Scientist: How can a binder cover a broad hydrophobic surface while also satisfying the polar and charged groups scattered around it? That is the problem posed by this site on a tetratricopeptide repeat protein from Burkholderia ambifaria.

The target sequence is: MNHDKSVTQMCPEPDMLSIVQAMGDTDVQALQVLDASRRKWPYDPRVHLLLGALHASQQQYDPARSALEEALRLSPDYPIASFMLGFLELVNGHVERAELAWVALDALPVDDTLRIFKFGLISLTRDRFAEALQRLQQGVASNTQYPLINRYIHSVIEQVRGAMDRHDESNHDDSGPSFSTPYGTPSRS

The starting design, a two-helix minibinder of 67 residues, is: MEDFWEELFEDFKKNFEDFKKKGIKEAIEEVKKSGNPEALINLIAFLAIMYLLYMFLKKMVEKRRKK

In silico complex, binder last:
């Protein structure tokens, strides 16, 4: 055991790029490459994360959970794996398991994007749509860690906002406070 | 409230397949220029998270239809 375990057990950069490229092709190719990669680099938590992501996208939730749990066993401080595992549990209706997986995110700074996003998702499950939207916007505004996700999250934010606006229009017959939200004049204060 | 979730889901569904195909290809090419495999891995993970969001929205609509 005189060699550096992380060097001999981790997927080399060229092989990692090949794996990610295969994930852009077909799901069959992606799975074949990832299964081979798991056998070749079983101690690289990133390979297990990618397996978890692929299985989740194929609605194979039990293999996805197993892969994400293995990634977290190998690297307990792996926030994106914790976030995905909790979201996987949330999709399956296991709110308590989701919150348990997300406890690890509470060790992150209070302005961490993933920490903020999980609170937005919790608000959304509780039909607190304005709070959820606020949290999602806050997470985008604070996000320097995952620069490519902002354009995707902005799309989600606009879809949620649009649906809220259409819903409020169909239910605008409430005698709401006239000072705060005249329709068509959004409050910027 | 049933209409809100259904509207949100239908909007997301219309854009989801384009998002999945086009977003993955564009993101992979952008990150390949940077040569940073960690950014690629995080991007793939977030795309899977966007799929989980789609499934979550679908489930919320189905839950409300049973009321």
């Amino acid at each position: 055991m005189n060699h550096d375990k992380s060097v001999t057990q981790m997927c080399p950069e060229p092989d990692m790029l090949s794996i990610v490229q295969a994930m852009g092709d077909t799901d069959v190719q992606a799975l074949q490459v990832l299964d081979a990669s798991r056998r070749k680099w079983p101690y690289d938590p990133r390979v297990h994360l990618l397996l978890g992501a692929l299985h989740a996208s194929q609605q194979q939730y039990d293999p996805a959970r197993s892969a994400l749990e293995e990634a977290l066993r190998l690297s307990p401080d792996y926030p994106i794996a914790s976030f995905m595992l909790g979201f996987l549990e949330l999709v399956n209706g296991h709110v308590e398991r989701a919150e348990l997986a997300w406890v690890a995110l509470d060790a992150l700074p209070v302005d961490d994007t993933l920490r903020i996003f999980k609170f937005g998702l919790i608000s959304l499950t509780r039909d607190r749509f304005a709070e959820a939207l606020q949290r999602l916007q806050q997470g985008v505004a604070s996000n320097t860690q995952y620069p490519l996700i902002n354009r995707y999250i902005h799309s989600v934010i606009e879809q949620v906002r649009g649906a809220m606006d259409r819903h409020d229009e169909s239910n605008h017959d409430d005698s709401g406070p006239s000072f705060s939200t005249p329709y068509g004049t959004p409050s910027r204060s | 409230m049933e209409d809100f979730w259904e509207e949100l889901f239908e909007d997301f569904k219309k854009n989801f397949e384009d998002f999945k195909k086009k977003g993955i290809k564009e993101a992979i090419e952008e990150v390949k220029k940077s040569g940073n495999p960690e950014a690629l891995i995080n991007l793939i993970a977030f795309l899977a998270i966007m799929y989980l969001l789609y499934m979550f929205l679908k489930k919320m609509v189905e839950k409300r239809r049973k009321k």

Colleague: All structures and outcomes here are a model's predictions, plausible but untested by experiment. The binder's second helix lies along target residues including Val20, Leu50, Ile80 and Phe87, while its first helix meets the target's Phe129, Tyr152 and Gln159.

Scientist: What happens with Glu30Tyr and Tyr51Asp in the binder?

Colleague: The predicted effect is positive, and this becomes the working design. In the first helix, position 30 trades a salt bridge with target Arg151 for packing against Leu148. In the second, Asp51 gives up tyrosine's contacts with target Ala56 and Gln59 but hydrogen-bonds to Ser57. A ring suits leucine and a carboxylate suits a hydroxyl, so either substitution could be responsible.

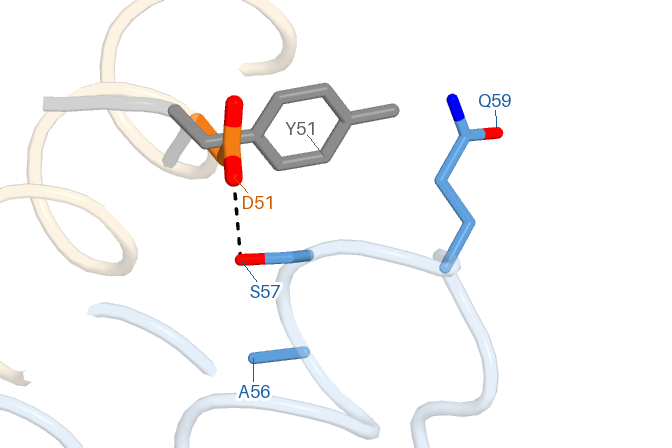
Tyr51Asp beside target Ala56, Ser57 and Gln59, with the old side chain gray, the new one orange and target residues blue. Each close-up shows one of several predicted models, with close polar atoms joined by dashes; the discussion ignores those that don't recur across predictions.

Scientist: And Asn42His with Lys59Glu?

Colleague: The modelled interaction is about the same, so neither is kept. His42 meets target Ile80 and Tyr146 as asparagine does. Glu59 loses lysine's hydrogen bond to the backbone of target Val91, suggesting that bond contributes little.

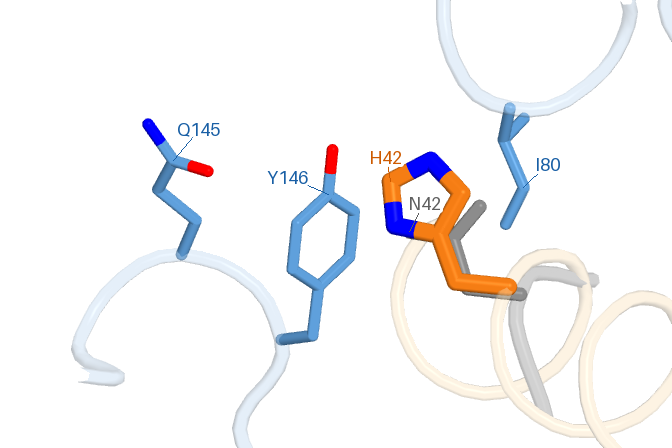
Asn42His with target Ile80, Gln145 and Tyr146.

Scientist: What about Phe4Ala, Leu8Ile and Val31Leu, all in the first helix?

Colleague: The calculation has no real preference, and the working design stands. Ala4 loses the ring's contacts with target Phe129, Ala163 and Met164. Ile8 moves from target Gln159 and Val160 to Ala163, and Leu31 adds target Glu13. Gains may offset losses.

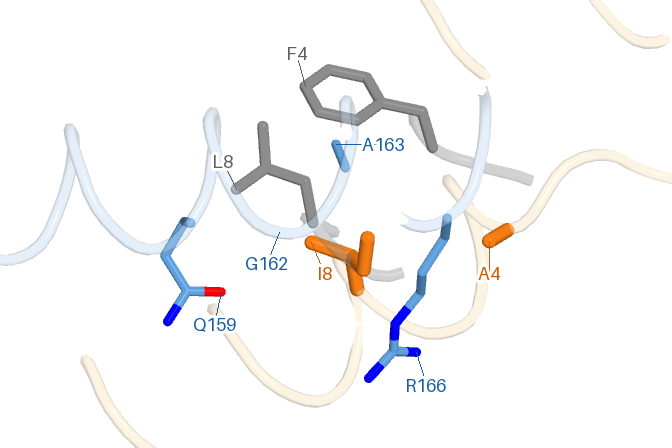
Phe4Ala and Leu8Ile near target Gln159, Ala163 and Arg166, with the old binder overlaid on the new pose.

Scientist: How do Phe4Val, Glu7Asp and Leu52Val fare?

Colleague: The predicted effect is neutral, and they are dropped. Val4 still reaches target Phe129 and Ala163. Asp7 touches target Arg166 without the former salt bridge, and Val52 loses target Leu88 but retains Ala56, Phe87 and Val91. Smaller hydrophobic groups seem tolerable at 4 and 52.

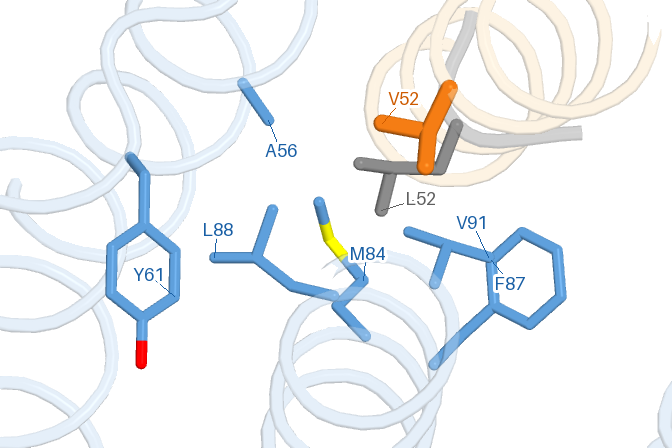
Leu52Val among target Ala56, Phe87, Leu88 and Val91.

Scientist: Suppose the candidate carries Phe12His, Glu38Asp and Leu53Tyr.

Colleague: It is expected to be a stronger binder, and all three carry forward. His12 rests against target Gln159, which phenylalanine only grazes. Asp38 preserves the salt bridge to target Arg46, and Tyr53 keeps leucine's partners, target Phe87 and Val156. Packing also rearranges around binder Phe46, so the contacts single out no cause.

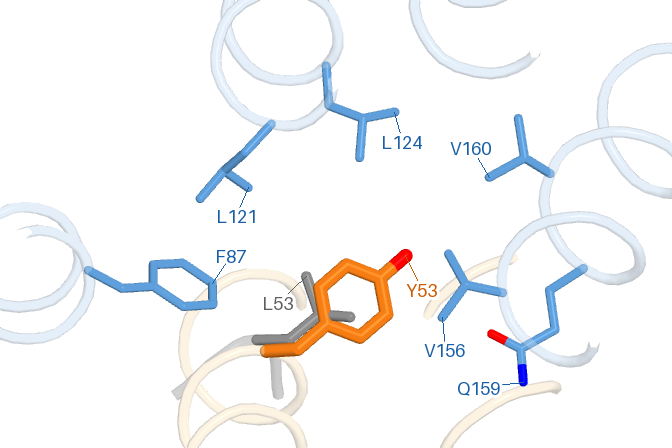
Leu53Tyr with target Phe87, Leu121, Leu124 and Val156.

Scientist: What of Phe4Leu, Leu8Ala and Ile49Ala?

Colleague: The modelled interaction gets weaker, so they are set aside. Leu4 retains only target His167. Ala8 loses target Val160 and scarcely reaches Gln159, while Ala49 loses target Ile80 and Phe87. Since earlier candidates tolerate smaller residues at 4, the hydrophobic bulk removed at 8 or 49 is the likelier cause.

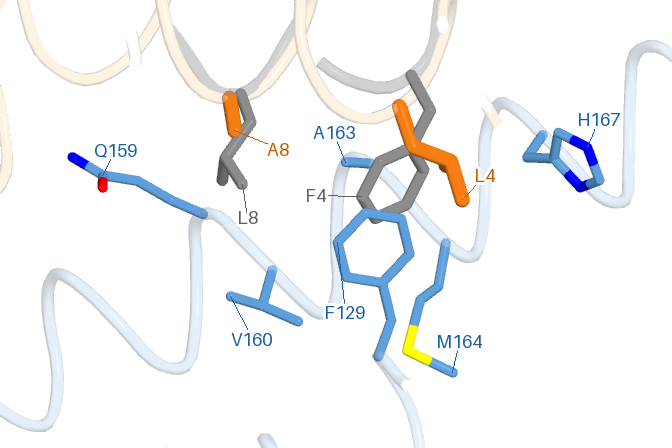
Phe4Leu and Leu8Ala near target Phe129, Gln159, Val160 and His167.

Scientist: And Gly23Leu, Tyr30Asn and Leu52Ile?

Colleague: That combination is disfavored by the calculation and is not kept. Position 23 exchanges a backbone hydrogen bond to target Tyr152 for contact with Leu148 and Ile149. Asn30 loses the ring's packing against target Pro147 and Leu148, and Ile52 swaps target Ala56 for Met84. The first helix may be seated less well, though no substitution is isolated.

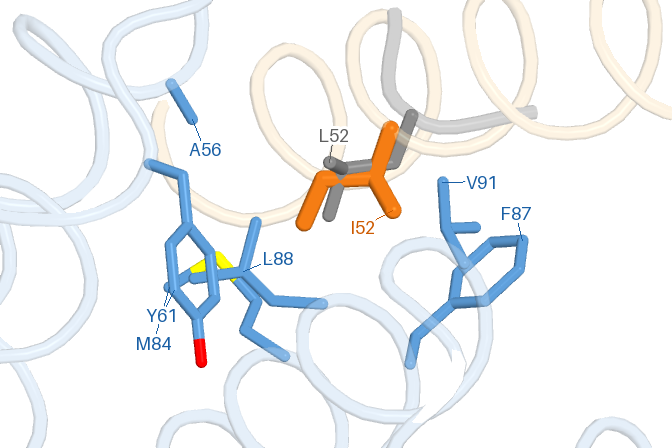
Leu52Ile among target Ala56, Met84, Phe87, Leu88 and Val91.

Scientist: What do Leu47Asn and Met55Glu do in the second helix?

Colleague: Predicted binding hardly changes, leaving the working design in place. Glu55 adds a hydrogen bond to target Gln59, but Asn47 only brushes target Tyr152, where leucine packs. That tyrosine also loses hydrogen bonds to the binder's backbone, so the effects may cancel.

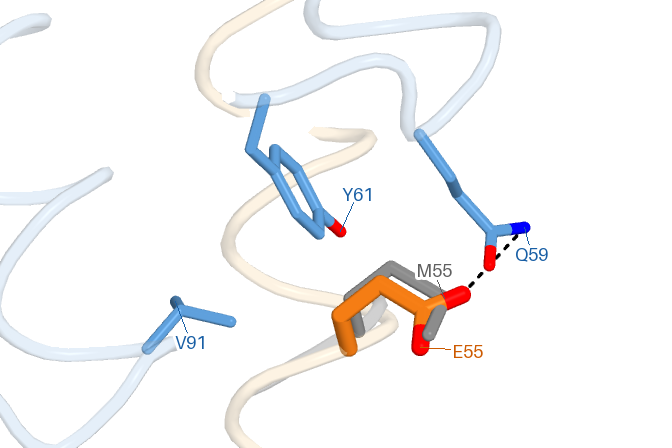
Met55Glu beside target Gln59, Tyr61 and Val91.

Scientist: How about Trp5Tyr, Leu52Val and Phe56Leu?

Colleague: They come out about level in the calculation, and none is adopted. Tyr5 keeps tryptophan's partners and adds hydrogen bonds to the target backbone at Leu124 and Asp127. Val52 holds its neighbors, while Leu56 moves from target Phe87 and Thr125 to Leu90 and Val91. Extra hydrogen bonds need not help, since they often replace bonds to water.

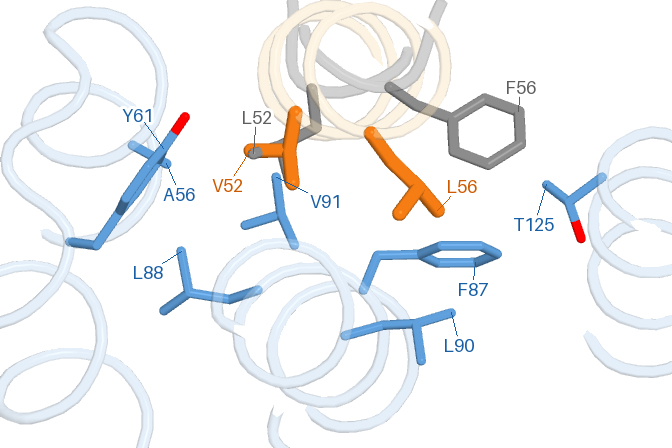
Leu52Val and Phe56Leu with target Phe87, Leu90, Val91 and Thr125.

Scientist: What follows from Met1Ile and Asn42Trp?

Colleague: No appreciable change is predicted, so the working design stays. Trp42 extends from target Tyr146 to Ile80, Leu114 and Ile149, while position 1 loses a backbone hydrogen bond to target His167. Binder Phe19 and Gly23 lose theirs to target Tyr152, perhaps offsetting the larger ring's packing.

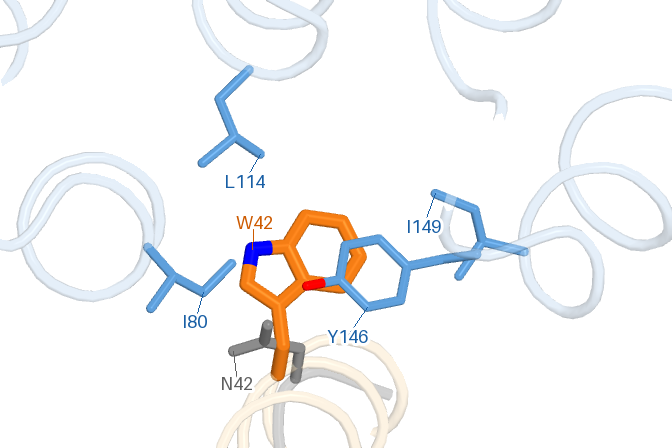
Asn42Trp among target Ile80, Leu114, Tyr146 and Ile149.

Scientist: And Phe4Asp, Leu40Ile and Ala48Ile?

Colleague: The predicted effect is strongly negative, and they are discarded. The binder shifts, and its Trp5 leaves target Leu124 and Phe129. Asp4 finds no stable partner, although Ile40 adds target Met16 and Leu50. Ile48 faces target Ala53 and Met84, where alanine already makes contact. Crowding there, or charge beside the hydrophobic patch at 4, could explain the shift.

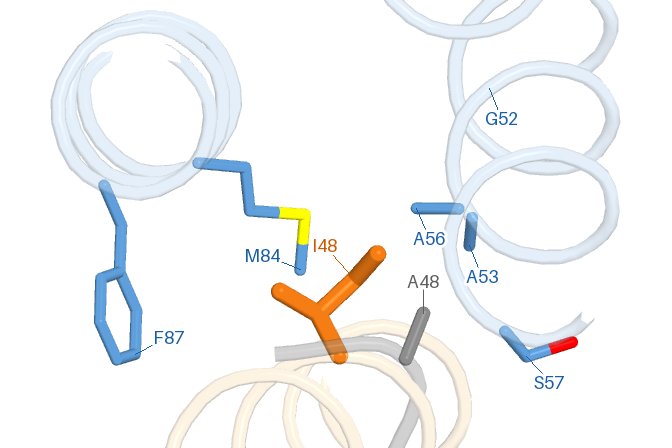
Ala48Ile against target Ala53, Ala56, Met84 and Phe87.

Scientist: What is the outcome for Phe19Leu, Lys22Glu and Arg64Tyr?

Colleague: The modelled interaction gets stronger, making this the working design. Leu19 keeps target Tyr152 while releasing Arg151 and Ser155. Glu22 just reaches that arginine, whereas lysine has no steady partner, so the reversed charge may help. Tyr64 replaces a salt bridge to target Asp127 with a hydrogen bond. These contacts do not clearly explain the gain.

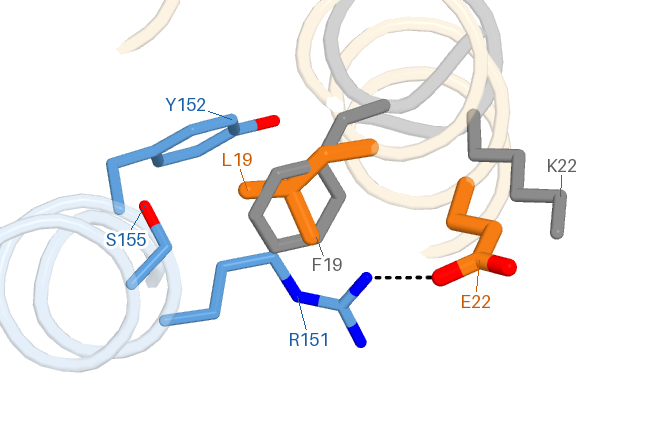
Phe19Leu and Lys22Glu beside target Arg151, Tyr152 and Ser155.

Scientist: How does a candidate with Glu22Pro, Phe46Leu and Phe56Val compare?

Colleague: It is expected to be a much weaker binder and is not retained. The pose moves, with Leu46 losing target Tyr152 and Ile153 and meeting Ile80, Phe83 and Tyr146. Val56 loses target Leu124 and Thr125 and only skims Phe87. Pro22 has no steady contact and, lacking a backbone NH, may distort the first helix. Any of the three could contribute.

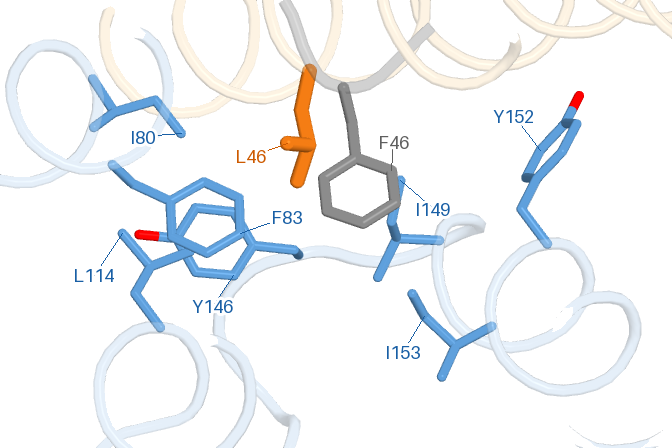
Phe46Leu among target Ile80, Phe83, Tyr146, Tyr152 and Ile153.

Scientist: What about Phe4Leu, Leu43Val and Leu47Asn?

Colleague: This set is favored by the calculation and carries forward. Leu4 loses target Met164 but keeps Phe129, Ala163 and His167. Val43 retains target Leu148 and Tyr152, and Asn47 both touches that tyrosine and hydrogen-bonds to it. Leu47Asn brings no gain alongside Met55Glu, so perhaps the smaller neighbor at 43, one helical turn away, lets the bond form.

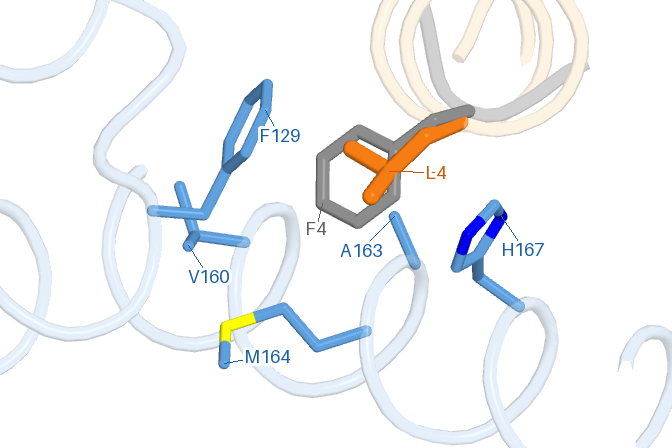
Phe4Leu with target Phe129, Ala163, Met164 and His167.

Scientist: And Glu7Asp, Leu19Phe and Val43Phe?

Colleague: The predicted effect is negative, so the working design is unchanged. Asp7 keeps the salt bridge to target Arg166 but loses packing there and against Ala163. Phe19 loses target Ser155, and Phe43 has the same partners as valine. Both new rings meet target Tyr152 and may crowd it.

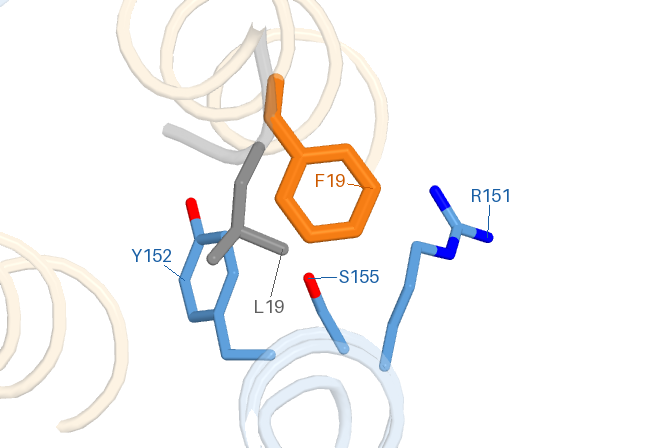
Leu19Phe beside target Arg151, Tyr152 and Ser155.

Scientist: Which design is best overall?

Colleague: The one combining Phe4Leu, Phe12His, Phe19Leu, Lys22Glu, Glu30Tyr, Glu38Asp, Leu43Val, Leu47Asn, Tyr51Asp, Leu53Tyr and Arg64Tyr. It is expected to be a far stronger binder than the start, and its interface is predicted with confidence.

Its sequence is: MEDLWEELFEDHKKNFEDLKKEGIKEAIEYVKKSGNPDALINVIAFNAIMDLYYMFLKKMVEKYRKK

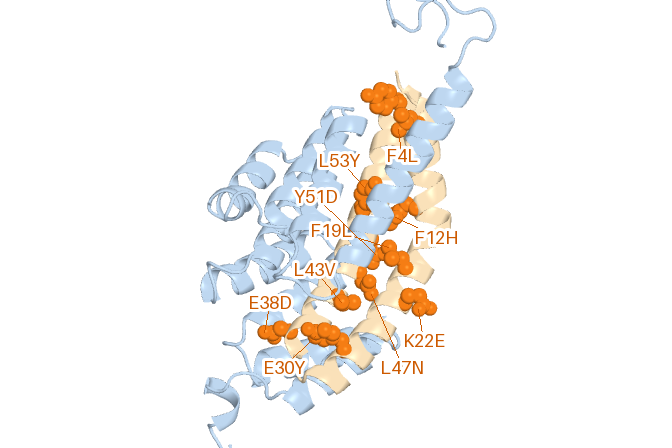
The final complex, with the target pale blue, the binder pale orange and side chains that differ from the start as orange spheres.

Scientist: So what does this target want from a binder?

Colleague: The predictions favor a hydrophobic face on the second helix: Ile41 and Ile44 against target Leu50, Phe46 against Ile80 and Ile149, a small Ala48 against Ala53, and Ile49, Leu52, Tyr53 and Phe56 around target Phe87. On the first helix, they favor Leu4, Trp5 and Leu8 around target Phe129, and Tyr30 against target Leu148.

The favored polar groups have specific partners: binder Asp38, Asp51, His12 and Asn47 meet target Arg46, Ser57, Gln159 and Tyr152, respectively. Beside that tyrosine, aliphatic residues at 19 and 43 appear preferable to a pair of rings.

Because the substitutions come in groups, each warning is an inference. The predictions argue against combinations that put charge at 4 and bulk at 48, trim 8 and 49 to alanine, replace Gly23 and Tyr30, or introduce proline at 22 while removing the rings at 46 and 56.